One acidic side chain stands out on the face of the CRISPR-associated endonuclease Cas2 studied here: a glutamate on a strand, with mostly greasy and aromatic neighbors. Cas2 works with Cas1 to insert new spacers into CRISPR arrays. This one comes from an unclassified Candidatus Nitrotoga, and the chain may be a single domain of the protein.

Target sequence: MHGFWIIAYDIADNRRRVRVDRVLKNYAVRVQESVFEGWISHSRLRQLKRELHAEMDTVHDHIRLYALCHWCEGAIKSQGKGRRAEDVDYYIF

The glutamate is E37. Around it lie the target's F4, I6, V31, V35, W39, Y66 and L68, with the more polar Q32 and S34 at one edge. The binder is a nanobody, a single antibody domain that reaches its target mainly through three loops, CDR1, CDR2 and CDR3.

Starting binder sequence: QVQLVETGGGLVQPGGSLRLSCTASGFTVKGRVMTWYRQAPGKQRELVAVISGINGRTNYTDSVRGRFTISRDNTKNMVYLQMNSLKPEDTAVYYCNVFLSSSWGQGTQVTVSS

All structures, and all gains, losses and ties in binding described below, are calculated, not measured. In the starting model, CDR2 gathers around E37: the side chain of S52 and the backbones of G53 and I54 all hydrogen-bond to it. V33 in CDR1 and F99 in CDR3 pack against I6, and the backbone of each hydrogen-bonds to Q32. N59, at the end of CDR2, hydrogen-bonds through its side chain to the backbone of A67. This design is the first incumbent, and each new design is compared with the incumbent of the moment.

As for S52H + L100M, one mutation in CDR2 and one in CDR3, the binder ends up with worse predicted binding. In the incumbent, S52 hydrogen-bonds to the target's E37, while L100 only lightly touches A8 and V35. The model gives no dependable placement for H52 or M100, so their new contacts cannot be read. Histidine is much bulkier than serine, which may crowd the spot beside E37, but the pair does not show which mutation matters. The incumbent stays.

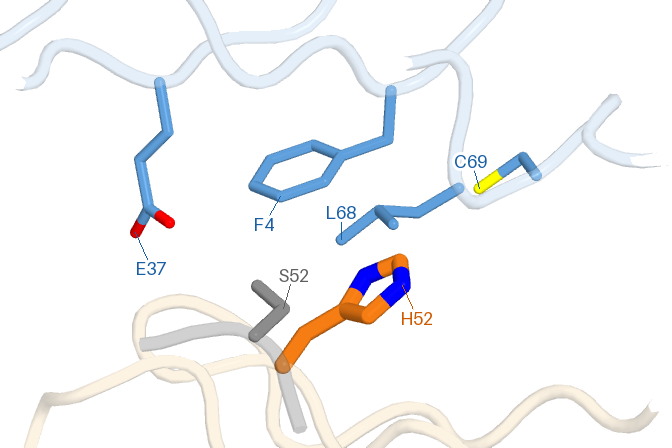
Close-up of S52H, with the old side chain in gray, the new one in orange and the target's F4, E37, L68 and C69 in blue. These views use one predicted model apiece and draw its polar contacts as dashes; the text goes by what most predictions agree on, which may be fewer bonds.

Here V33H + F99L is examined, changing CDR1 and CDR3 together. Binding to the target is predicted to be diminished by it. V33 packs on the target's I6 and E37, F99 packs on I6, V35 and Y66, and both backbones hydrogen-bond to Q32. Neither new residue is placed with confidence. Histidine is more polar than valine and so probably a poorer partner for I6, though the effect of F99L cannot be separated from it. The incumbent is unchanged.

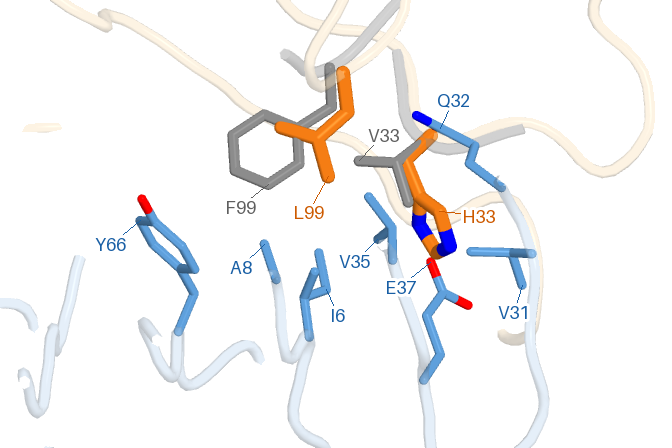
Close-up of V33H + F99L, laid onto the earlier design's pose, near the target's I6, V31, Q32, V35, E37 and Y66.

Bottom line on F99Y, a single mutation in CDR3: poorer predicted binding. The phenylalanine it replaces sits against the target's I6, V35 and Y66. The tyrosine has no trustworthy position in the model. The two side chains differ only by a hydroxyl, so a likely reason is that this polar group is unwelcome beside I6 and V35. F99 is kept.

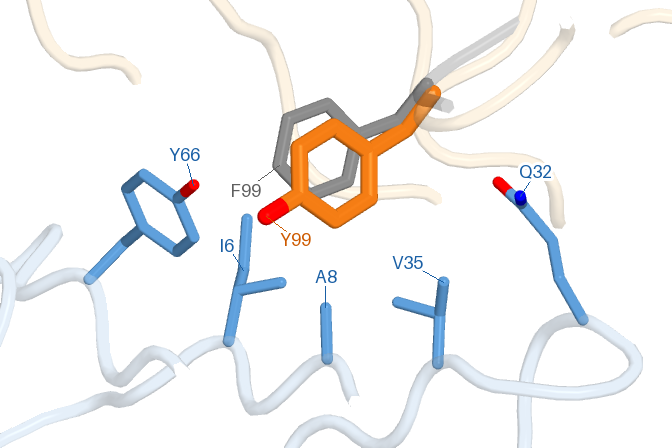
Close-up of F99Y, laid onto the earlier design's pose, near the target's I6, A8, Q32, V35 and Y66.

Here I54T + N59V, both in CDR2, keeps predicted binding steady. T54 retains the backbone hydrogen bond to the target's E37 and adds one from its side chain, but loses the incumbent's packing on F4. V59 still packs on L68 but gives up the hydrogen bond to the backbone of A67 and the contact with F93. These gains and losses may roughly cancel. The whole pose also shifts, so not every change belongs to the mutated residues. With no predicted gain, neither mutation is carried forward.

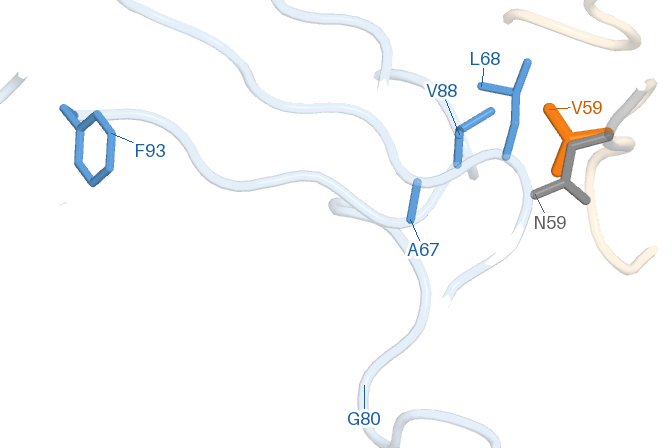
Close-up of N59V near the target's A67, L68, G80, V88 and F93.

As for G53E, a single mutation in CDR2, the binder ends up with worse predicted binding. G53 has no side chain; its backbone hydrogen-bonds to the target's E37. The glutamate's new contacts cannot be read with confidence. It brings a second negative charge close to E37, and repulsion between the two is a reasonable inference. G53 remains.

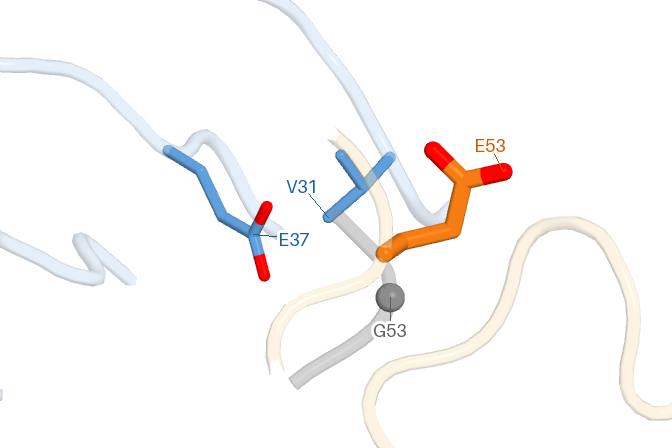
Close-up of G53E near the target's V31 and E37.

Here V33K is examined, a lone mutation in CDR1. Binding to the target is predicted to be diminished by it. V33 packs on the target's I6 and E37, with its backbone hydrogen-bonded to Q32, whereas K33 has no reliable placement. Lysine's positive charge might be expected to suit E37, but any such benefit does not show. A long, charged chain probably fits poorly against I6. The valine stays.

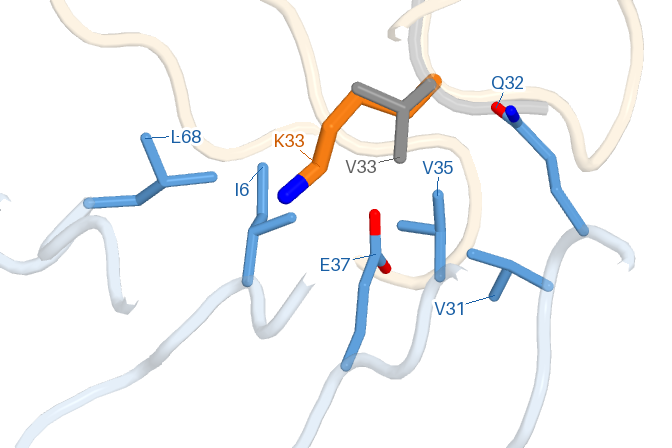
Close-up of V33K, laid onto the earlier design's pose, near the target's I6, V31, Q32, V35, E37 and L68.

Bottom line on S52V, again a single mutation in CDR2: poorer predicted binding. The serine's side chain hydrogen-bonds to the target's E37, and a valine side chain cannot form a hydrogen bond at all. That loss is the simplest explanation, although V52 is not positioned confidently enough to confirm it. The incumbent keeps S52.

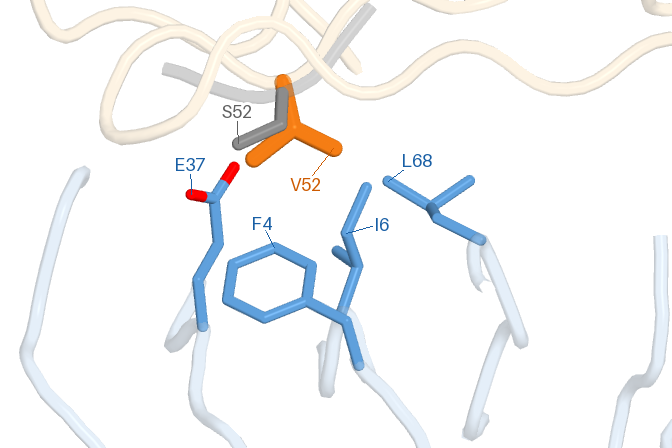
Close-up of S52V, laid onto the earlier design's pose, near the target's F4, I6, E37 and L68.

Here V50Q + S52K, two neighboring mutations in CDR2, lowers predicted binding. V50 packs on the target's F93, and S52 hydrogen-bonds to E37. Neither replacement can be located reliably. Lysine is opposite in charge to E37, so charge alone does not account for the loss. Both new side chains are longer than the old ones, and crowding is possible, but the pair leaves their shares unresolved. Neither is kept.

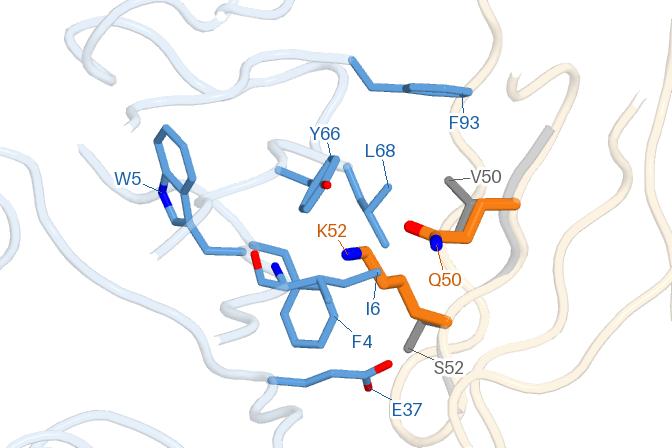
Close-up of V50Q + S52K, laid onto the earlier design's pose, near the target's F4, W5, I6, E37, Y66, L68 and F93.

As for G31Q + V33S, both in CDR1, the binder ends up with worse predicted binding. G31 makes only slight contact with the target's V31, while V33 packs on I6 and E37 and hydrogen-bonds to Q32 through its backbone. The new contacts are not resolved. Serine is smaller and more polar than valine, so it would be expected to cover I6 less well; what G31Q contributes is unknown. The incumbent is retained.

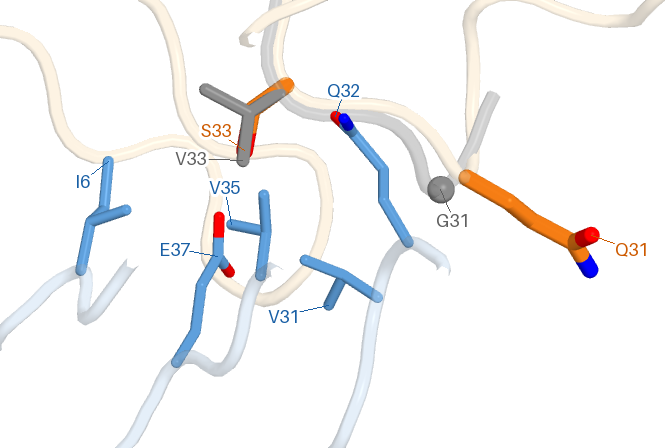
Close-up of G31Q + V33S, laid onto the earlier design's pose, near the target's I6, V31, Q32, V35 and E37.

Here G53A is examined, a single mutation in CDR2. Binding to the target is predicted to be enhanced by it. The backbone hydrogen bond to the target's E37 is unchanged, and the alanine adds packing against V31, which glycine lacks. A small, uncharged methyl group evidently fits here in the model, and its contact with V31 is the likely source of the gain. G53A is carried forward, and the binder with A53 is the new incumbent.

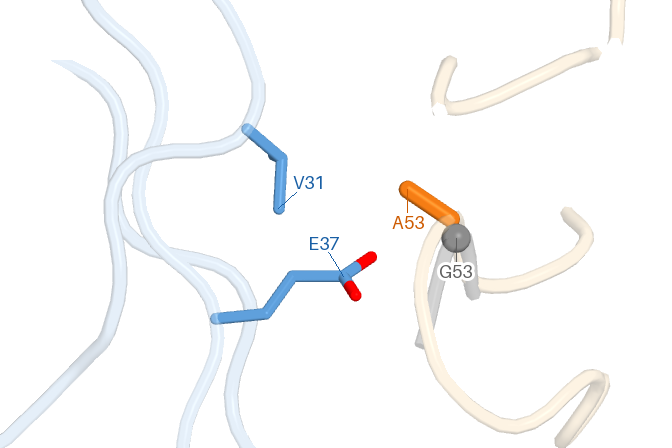
Close-up of G53A near the target's V31 and E37.

Bottom line on F99Y + L100I, adjacent mutations in CDR3: much poorer predicted binding. F99 packs on the target's I6, V35 and Y66, and L100 lightly touches A8 and V35. Neither new side chain has a confident position. F99Y already lowers predicted binding by itself, so its added hydroxyl may again be part of the problem. How much L100I adds is not isolated. Both mutations are dropped.

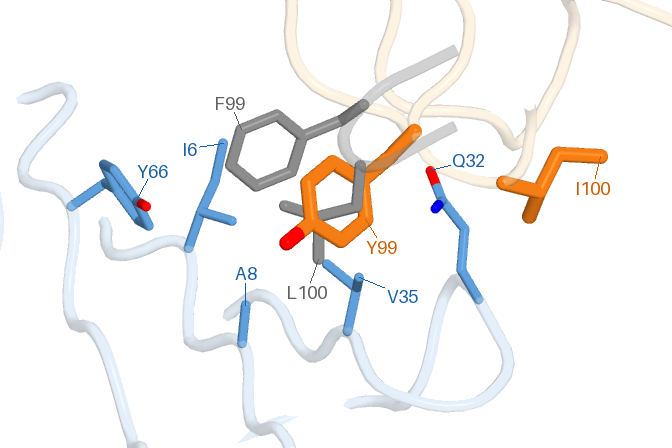
Close-up of F99Y + L100I, laid onto the earlier design's pose, near the target's I6, A8, Q32, V35 and Y66.

Here R57I + T58A, neighbors late in CDR2, raises predicted binding. R57 packs on the target's F4 and W39; I57 keeps both contacts and adds L68. Position 58 only brushes L68, before and after. A greasy side chain probably suits this trio better than a charged one, though the two mutations are not tested apart. Both are carried forward, joining A53 in the new incumbent.

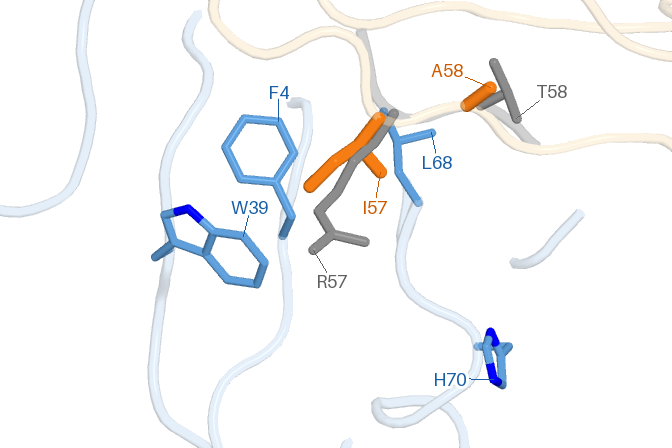
Close-up of R57I + T58A near the target's F4, W39, L68 and H70.

As for I54K + N55D, in the middle of CDR2, the binder ends up with worse predicted binding. K54 keeps the backbone hydrogen bond to the target's E37 but loses the isoleucine's packing on F4 and E37. D55 still packs on F4 and gains a hydrogen bond to W39. Elsewhere V50 picks up L68, while S52 loses its hydrogen bond to E37. Swapping a greasy side chain for a charged one beside F4 is a plausible cost, but the pair cannot assign it. The incumbent stands.

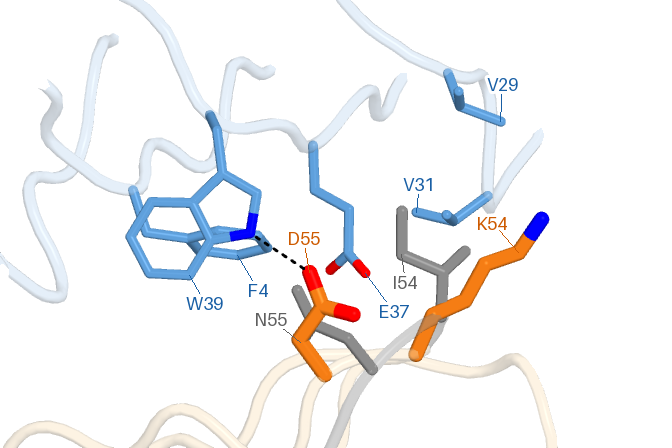
Close-up of I54K + N55D near the target's F4, V29, V31, E37 and W39.

Here R32T + N59D is examined, spanning CDR1 and CDR2. Binding to the target is predicted to be diminished by it. Position 32 makes only light contact with the target's Q32 in either form. D59 still packs on L68 but loses asparagine's hydrogen bond to the backbone of A67, as well as its contact with F93. The pose shifts too: S52 loses its hydrogen bond to E37, and I54 trades F4 for V29 and V31. The lost polar contacts fit the result, without showing which mutation drives it. Neither is adopted.

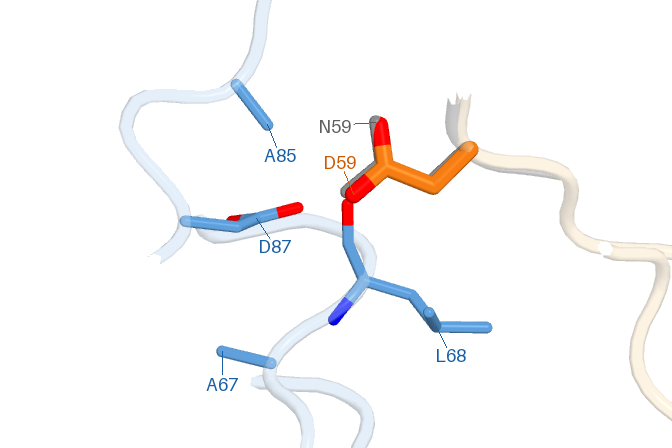
Close-up of N59D, with the old binder laid onto the new pose, near the target's A67, L68, A85 and D87.

Bottom line on V50I + F99L, one mutation in CDR2 and one in CDR3: improved predicted binding. V50 packs on the target's F93, whereas I50 packs on I6, Y66 and L68. L99 gives up phenylalanine's contact with I6 but keeps V35, Y66 and the backbone hydrogen bond to Q32. Nearby, L47 gains Y66, and L100 gains A8 and S34. The larger isoleucine and smaller leucine may simply share the greasy surface better, but the credit belongs to the pair. Both are carried forward in the new incumbent.

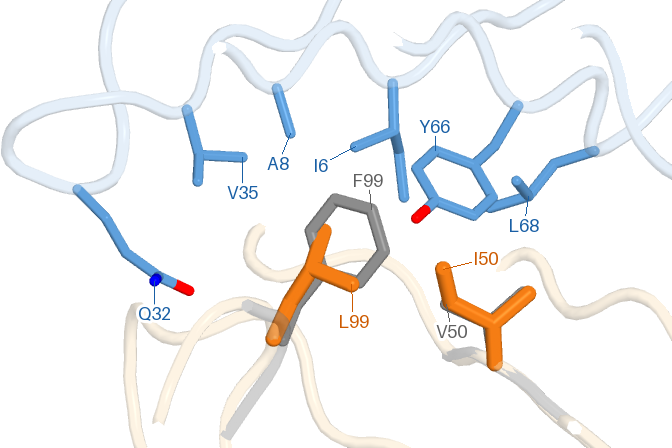
Close-up of V50I + F99L, with the old binder laid onto the new pose, near the target's I6, A8, Q32, V35, Y66 and L68.

Here R32K + A58S, in CDR1 and CDR2, keeps predicted binding steady. R32 packs on the target's Q32, and K32 touches it more lightly. Position 58 grazes L68 with either residue. Lysine preserves the positive charge and serine is nearly as small as alanine, so a modest effect is unsurprising, even though the pose shifts. The incumbent is unchanged.

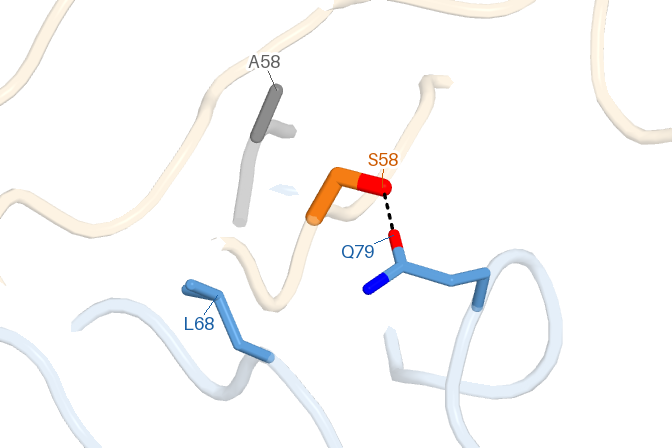
Close-up of A58S near the target's L68 and Q79.

As for I54S + N55G, both in CDR2, the binder ends up with predicted binding about as good as before. S54 keeps the backbone hydrogen bond to the target's E37 and adds one from its side chain, in place of isoleucine's packing there. G55 has no lasting contact, where N55 packs on F4. The pose shifts, and S52 loses its own hydrogen bond to E37. The new polar contact may offset what is lost. The incumbent keeps I54 and N55.

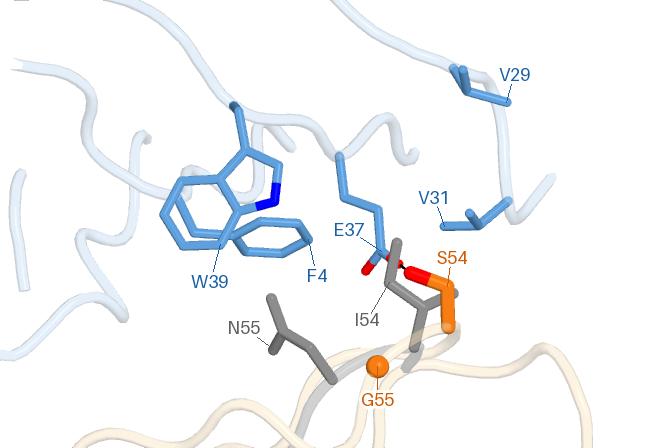
Close-up of I54S + N55G near the target's F4, V29, V31, E37 and W39.

Here V33Y + I50L is examined, in CDR1 and CDR2. Binding to the target is predicted to be greatly diminished by it. V33 packs on the target's I6 and hydrogen-bonds to Q32 through its backbone; I50 packs on I6, Y66 and L68. The replacements have no dependable positions. Tyrosine is far larger than valine and could crowd the neighborhood of I6, while leucine matches isoleucine in size but not in shape. The pair does not separate these effects, and neither mutation is kept.

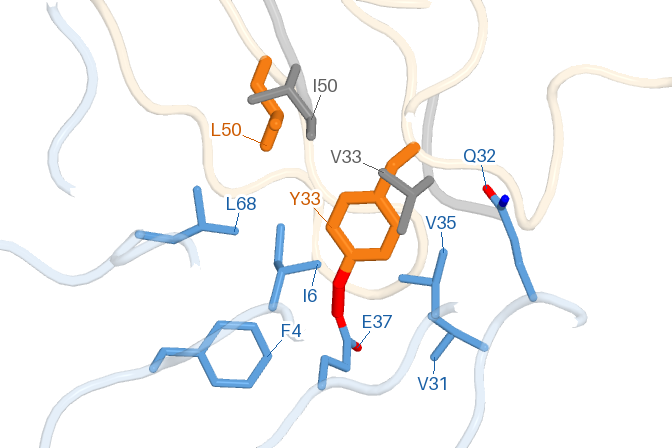
Close-up of V33Y + I50L near the target's F4, I6, V31, Q32, V35, E37 and L68.

Bottom line on L99Y + L100Y, side by side in CDR3: much poorer predicted binding. L99 packs on the target's V35 and Y66, with its backbone hydrogen-bonded to Q32, and L100 packs on A8, S34 and V35. Neither tyrosine is placed with confidence. Two large aromatic rings, each with a polar hydroxyl, probably do not fit where two leucines do. The incumbent is retained.

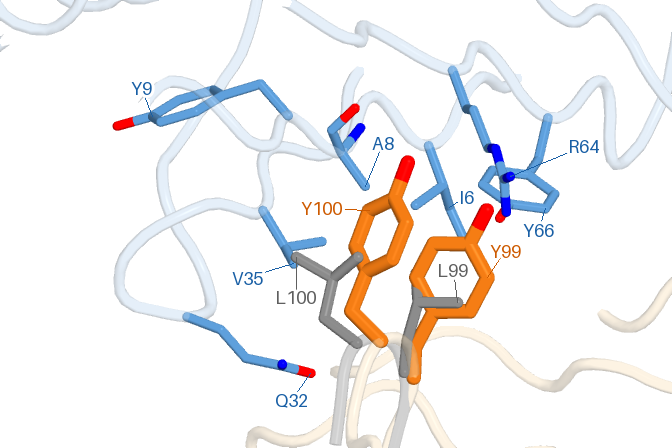
Close-up of L99Y + L100Y, laid onto the earlier design's pose, near the target's I6, A8, Y9, Q32, V35, R64 and Y66.

The overall best is therefore the starting nanobody with G53A + R57I + T58A + V50I + F99L, predicted to bind far better than the start. Its modelled interface earns only moderate confidence, and whether it binds in reality is unknown.

Final binder sequence: QVQLVETGGGLVQPGGSLRLSCTASGFTVKGRVMTWYRQAPGKQRELVAIISAINGIANYTDSVRGRFTISRDNTKNMVYLQMNSLKPEDTAVYYCNVLLSSSWGQGTQVTVSS

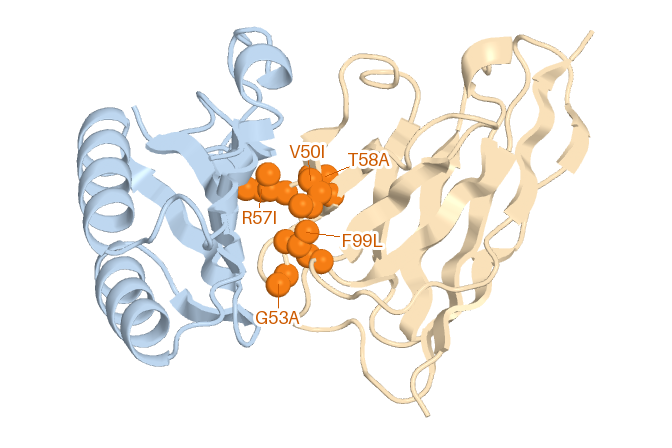
The whole final complex, with the target in pale blue, the binder in pale orange and the side chains that differ from the start as orange spheres.

What the predictions favor for this target is a greasy binder surface with a few well-placed polar contacts. The firmest lessons come from single mutations. Position 53 wants to be small and uncharged: alanine improves on glycine while its backbone still hydrogen-bonds to the target's E37, and glutamate does worse. Position 52 favors serine, which can hydrogen-bond to E37; valine loses by itself, and histidine and lysine appear only in losing pairs. Position 33 favors valine against I6, since lysine loses alone and histidine, serine and tyrosine all belong to weaker pairs.

In CDR3, position 99 favors a purely greasy side chain facing V35 and Y66. Tyrosine loses alone in place of phenylalanine, while leucine belongs to one losing pair and one winning pair, so its value seems to depend on its partners. Isoleucine at 50, which reaches I6, Y66 and L68, shares credit for that winning pair. Leucine at 100 is best left alone, though no trial isolates it.

Isoleucine at 57, beside F4, W39 and L68, looks better than arginine, with some doubt because T58A came with it. Positions 54 and 55 tolerate some change: threonine or serine at 54 holds predicted binding level in pairs that keep the backbone hydrogen bond to E37, whereas lysine at 54 with aspartate at 55 does not. Asparagine at 59 is worth keeping for its hydrogen bond to A67, although valine there is tolerated in one pair. The predictions advise against adding negative charge next to E37, placing charged or strongly polar side chains against I6, and putting tyrosine at 99.